# Fitting a minibinder to glycerophosphodiester phosphodiesterase

This site on a Cytophagales glycerophosphodiester phosphodiesterase poses a mixed chemical problem. Acidic and basic side chains lie among proline and tyrosine rings, so a binder has to cover nonpolar surface while leaving charged groups with partners or water.

Target sequence: MKTTSLFLLAFLLAYAGVAQPMNRFRDSQTVDAFFKYRADRKRPLILAHRGGPGSADTENSITTFDKTAKALPDVIIEMDVRLTRDSNYVLLHDPTLDRESDATGSVADKTLTELKAIKLKTLSGKLTDQPIPTFTDVLKWNRNRYMLALDVKPGTDPLLVMAEVEKYKAVHSVFVICYSMAEAQKVRDRYPSLWLAVGVNDMAGLERLEKSPLASGRLIALTPQKLQPVSFYERLHKLGILASVGTYGTGQLDEKPLSEATMGYRDLVKQGGDIITTDRPLEVSGLF

Starting 92-residue minibinder: GTTKFTMTKSKYIEVMTKVQDVIKEILDDPDKLDVLKAVIEDAKKTFKSEDLPEDVDKSGFEQVGDYELVGQTLEVYRKQIGPNMVEVIMQM

All structures and binding effects here are computed, not measured, and may be mistaken. Each design is compared with the baseline, the best sequence up to that point.

## M16Y

Met16, in the binder's first helix, rests against the target's Pro154. Introduced into this binder, M16Y is a large predicted setback for binding. The variant has no reliable placement, so its contacts are unknown, though the rigid ring may fit poorly where flexible methionine sits. Met16 stays.

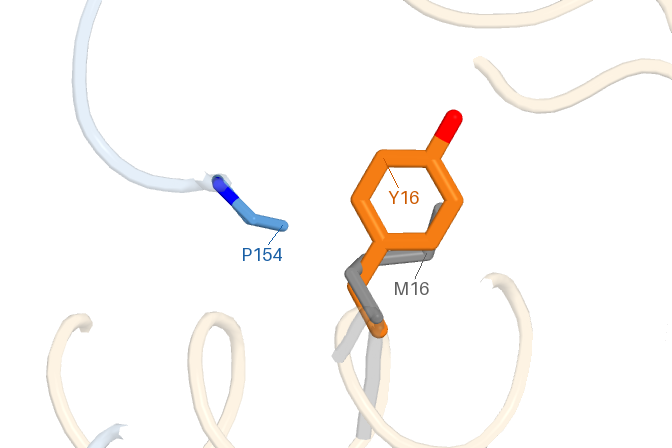
M16Y laid onto the baseline pose near Pro154, with the old side chain gray, the new one orange and the target blue. The close-ups each come from a single predicted structure, whose polar contacts are dashed; the description keeps to bonds found in a majority of the models.

## S10R

Ser10, in the same helix, grazes the target's Ser106 and Asp109. Following S10R, the complex is predicted to be about equally stable. Arginine meets Ser106 and forms a salt bridge with Asp109, perhaps only repaying the cost of shedding water. Ser10 stays.

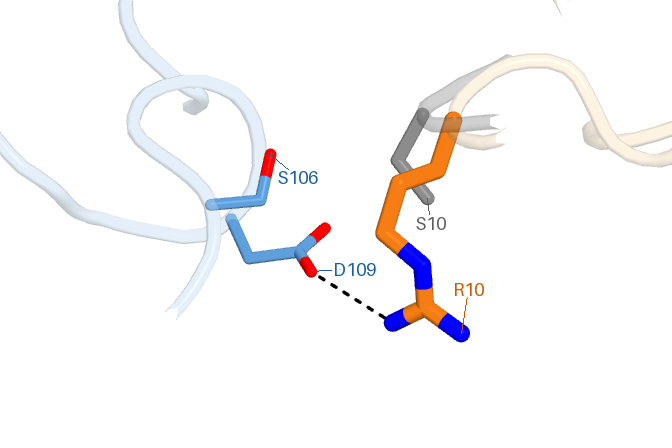
S10R beside the target's Ser106 and Asp109.

## Q20Y

Gln20 in the first helix lies against the target's Pro154 and Tyr179. The computed verdict on Q20Y: a large loss. Tyrosine keeps Tyr179 and hydrogen-bonds to the target's Asp151, but gives up Pro154. The binder's Glu68 also nears the like-charged target Asp202. Either shift could contribute, and the change is dropped.

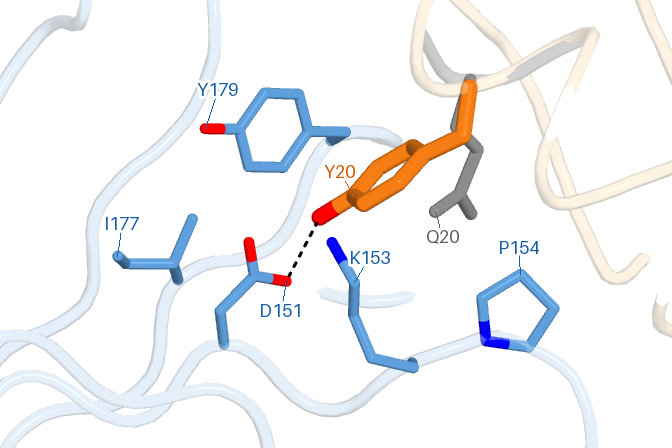
Q20Y among the target's Asp151, Pro154 and Tyr179.

## E14L

Glu14 in the first helix leans on the target's Pro95. E14L is predicted to be strongly unfavorable for binding. Leucine might seem a natural partner for proline, but no dependable complex emerges, so contacts cannot explain the result. Glu14 stays.

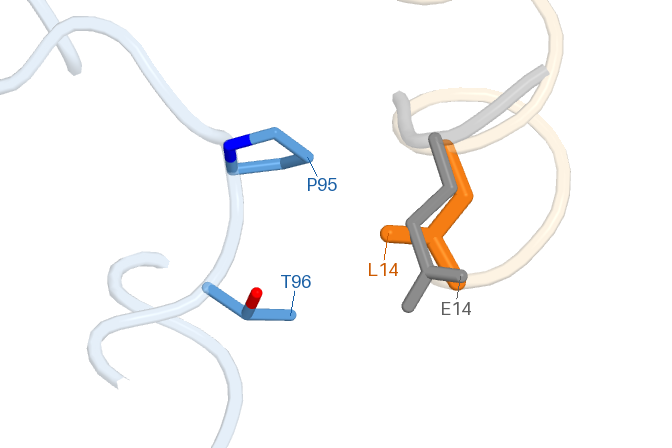
E14L near the target's Pro95 and Thr96.

## D28M

Asp28, late in the first helix, hydrogen-bonds to the target backbone at Gln225 and Lys226. Here's the takeaway for D28M: predicted binding improves greatly. Methionine settles against the target's Gly246 and Tyr248, while the binder's Leu27 gains contact with target Leu222 and Thr223. Nonpolar packing probably outweighs the lost hydrogen bonds. This becomes the baseline.

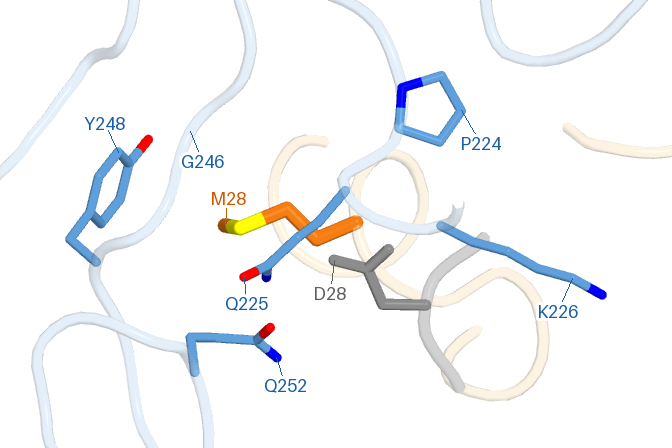
D28M with the target's Gln225, Lys226, Gly246 and Tyr248.

## V70D

Val70, in a binder loop, brushes the target's Asn201 and Asp202. With V70D, the modelled interaction is essentially undisturbed. The new carboxylate sits near Asp202, but water may screen the repulsion. The baseline keeps valine.

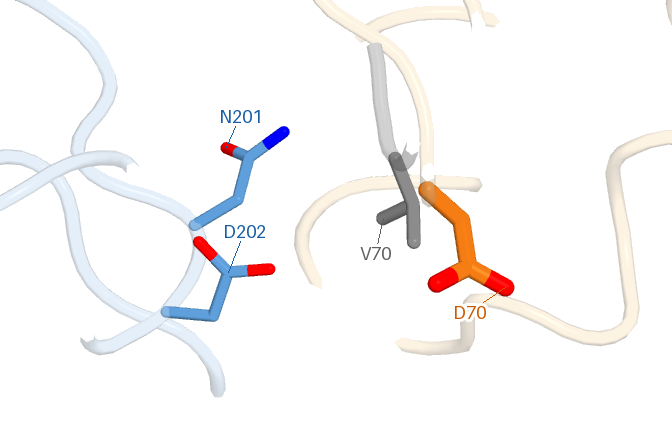
V70D beside the target's Asn201 and Asp202.

## A43L/D66N

Ala43 in the second helix has no lasting target contact, and Asp66 in the third strand skims the target's Ser180 and Ala182. Introduced together, A43L/D66N is neutral for predicted binding. Leu43 remains uninvolved and Asn66 only skims Ser180, suggesting both are peripheral. The binder's Leu27 also loses the target's Pro224. Neither change is kept.

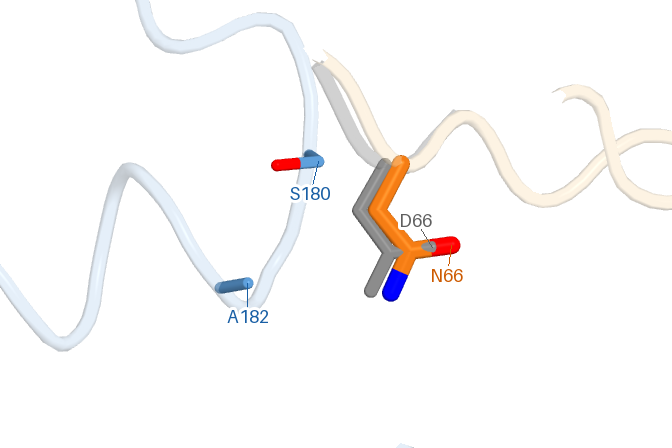
D66N near the target's Ser180 and Ala182.

## V70N

The binder's Val70, lightly touching target Asn201 and Asp202, now becomes an amide. Following V70N, the modelled complex is about as stable as before. Asparagine merely brushes Asn201, which again suggests a tolerant edge position. Val70 stays.

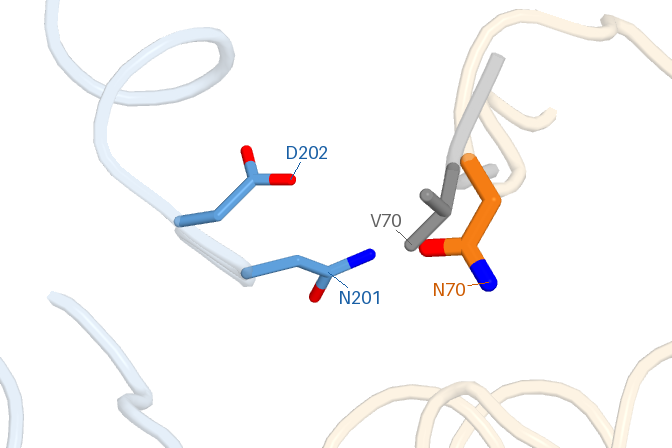
V70N beside the target's Asn201 and Asp202.

## T17V/Y67F

Thr17 in the first helix hydrogen-bonds to the target's Arg82 and touches Pro95, while Tyr67 in the third strand meets the target's Tyr179. The computed verdict on T17V/Y67F: a large loss. No trustworthy bound arrangement results. Each change removes a hydroxyl, and losing the Arg82 bond is a plausible cause, but their effects cannot be separated. Both are dropped.

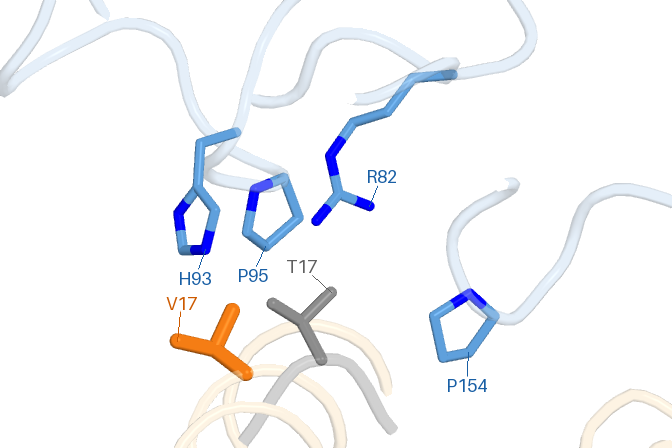
T17V with the target's Arg82, His93 and Pro95.

## Q20M

The binder's Gln20 still contacts the target's Pro154 and Tyr179. Q20M is predicted to be unfavorable for binding. Methionine holds Tyr179 but, like tyrosine, loses Pro154, hinting that this position needs to reach both rings. The baseline is unchanged.

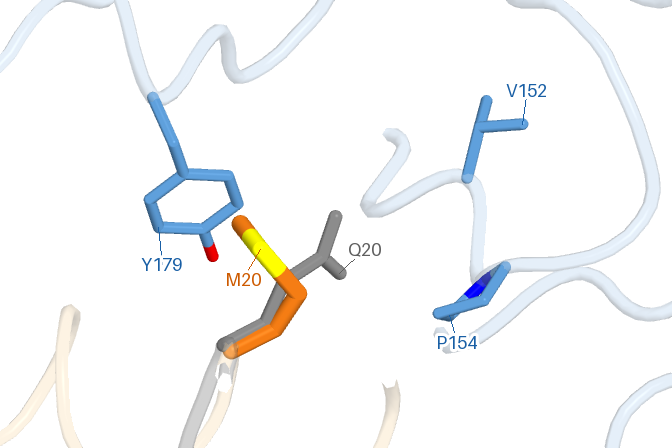
Q20M among the target's Val152, Pro154 and Tyr179.

## Q20H

Histidine now replaces the same glutamine against the target's Pro154 and Tyr179. The takeaway for Q20H: predicted binding improves. His20 retains both partners, and its compact, flat ring may fit them better than a flexible amide side chain does. Q20H joins D28M in the baseline.

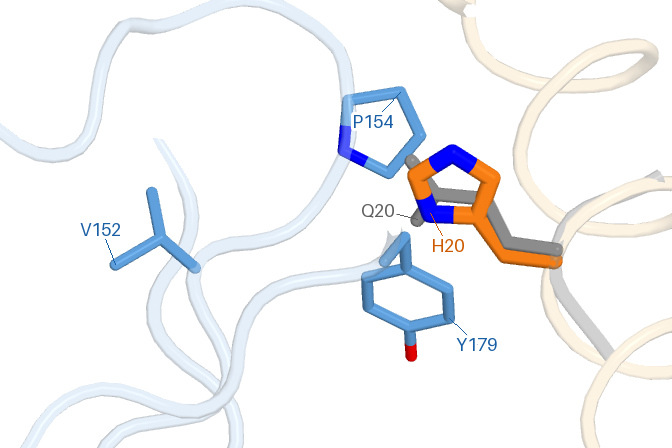
Q20H among the target's Val152, Pro154 and Tyr179.

## Y67E

The binder's Tyr67 sits against the target's Tyr179. Due to Y67E, the modelled interaction is severely undermined. Glutamate still touches Tyr179 and hydrogen-bonds to the target's Ser180 backbone, and the binder's Glu62 gains a salt bridge with target Lys186. These polar additions apparently cannot replace an aromatic ring. Tyr67 stays.

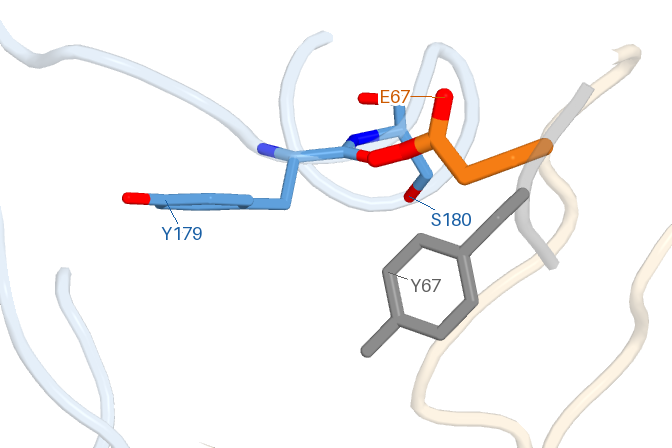
Y67E beside the target's Tyr179 and Ser180.

## T17F/K24H

The binder's Thr17 engages target Arg82 and Pro95. Lys24, two helical turns along, forms a salt bridge with the target's Asp151 and a hydrogen bond with Tyr179. Introduced into this binder, T17F/K24H is a predicted setback. Phe17 covers the target's His93, Asp94 and Pro95, and His24 touches Tyr179, but those polar bonds disappear, along with one from the binder's Asp21 to His93. Losing this network probably costs more than the packing returns, though neither change can be blamed alone. Both are dropped.

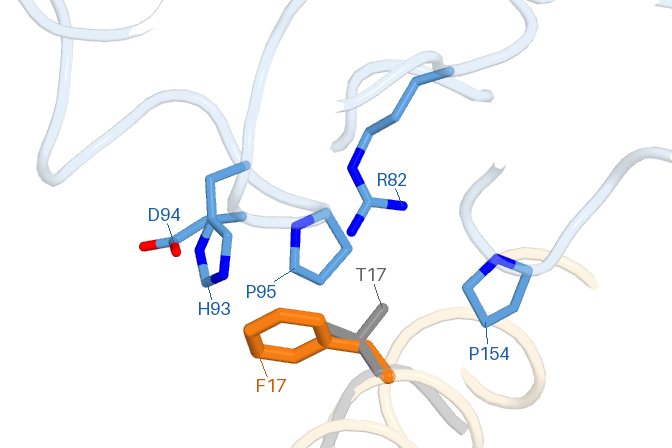
T17F with the target's Arg82, His93, Asp94 and Pro95.

## L27W/E75K

Leu27 in the first helix contacts the target's Asn201, Leu222 and Thr223, while Glu75 in the fourth strand has no persistent target partner. Following L27W/E75K, the complex is predicted to be more stable. Trp27 spreads across the target's Ile177, Tyr179, Gly199 and Leu222, and Lys75 remains unengaged.

Nearby contacts shift too: the binder's Lys24 loses its Tyr179 hydrogen bond but gains a salt bridge with target Glu78, and Met28 forms a backbone hydrogen bond with target Gln225. The broad indole is a plausible contributor, but no design isolates it from the charge reversal. Both changes enter the baseline.

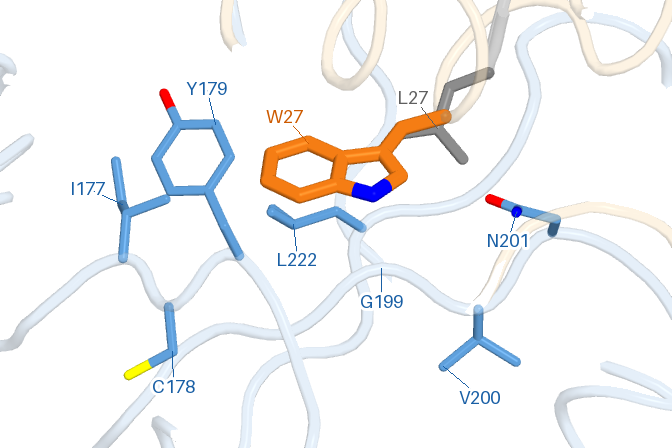
L27W among the target's Ile177, Tyr179, Gly199 and Leu222.

## I13W/E68F

Ile13 in the first helix rests on the target's Pro154 and Gly155. Glu68 in the third strand, in this baseline, hydrogen-bonds to the target's Met181 backbone. The computed verdict on I13W/E68F: a loss. Trp13 finds no new partners, and Phe68 trades the hydrogen bond for contact with target Gly205 and Arg208. Crowding or the missing bond could be responsible. Neither change is kept.

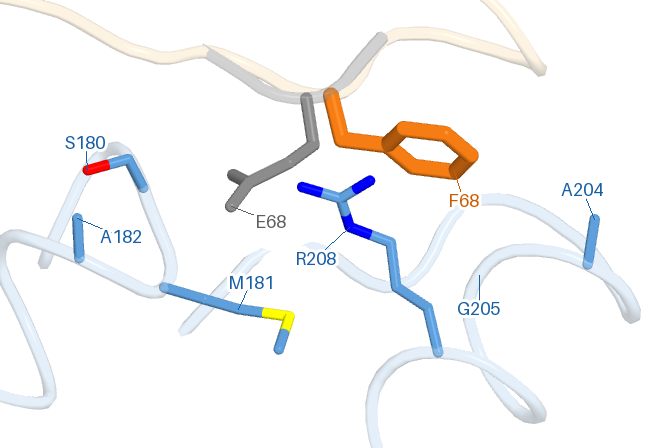
E68F near the target's Met181, Gly205 and Arg208.

## H20F

The binder's His20 touches the target's Pro154 and Tyr179. H20F is predicted to be neutral for binding. Phenylalanine keeps both and adds target Lys153, suggesting that ring shape matters more than histidine's polarity. Tyrosine's hydroxyl may have drawn its ring away from Pro154, although that design had a different baseline. His20 stays.

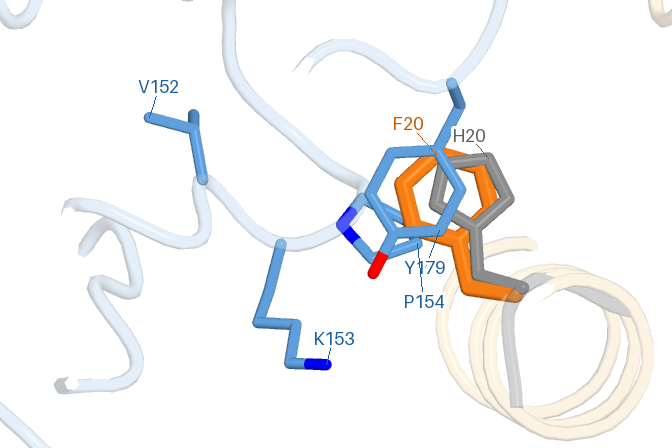
H20F among the target's Lys153, Pro154 and Tyr179.

## What this target wants

The best design is Q20H/L27W/D28M/E75K, with a confidently modelled interface and far better predicted binding than the start.

Its sequence: GTTKFTMTKSKYIEVMTKVHDVIKEIWMDPDKLDVLKAVIEDAKKTFKSEDLPEDVDKSGFEQVGDYELVGQTLKVYRKQIGPNMVEVIMQM

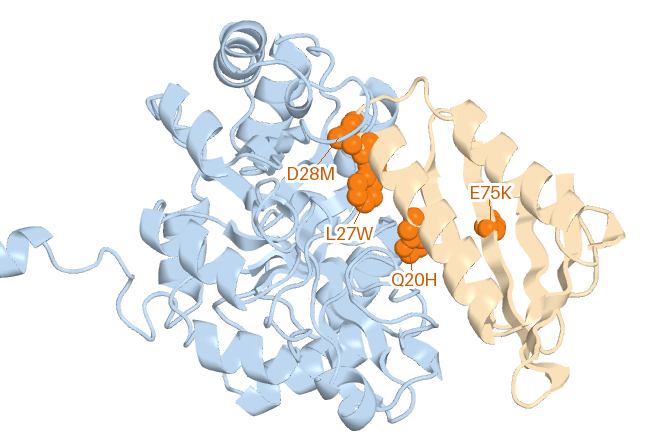
The final complex, with the target pale blue, the binder pale orange and side chains that differ from the start as orange spheres.

The binder's first helix carries most of the interface. The predictions favor histidine or phenylalanine at position 20, reaching both Pro154 and Tyr179 on the target, and methionine over aspartate at 28, against target Tyr248. They also favor tryptophan at 27, at least alongside Lys75.

Around that packing, they favor keeping the binder's Glu14, flexible Met16 and aromatic Tyr67. Paired changes suggest also preserving Ile13 and Glu68, Thr17's hydroxyl for target Arg82, and Lys24's charge for target Glu78 and Asp151. Binder positions 10, 43, 66 and 70 tolerate the changes tried without benefit. The predictions argue against tyrosine at 16 or 20, methionine at 20, leucine at 14, an acid at 67, and trading the helix's central polar network for bulk.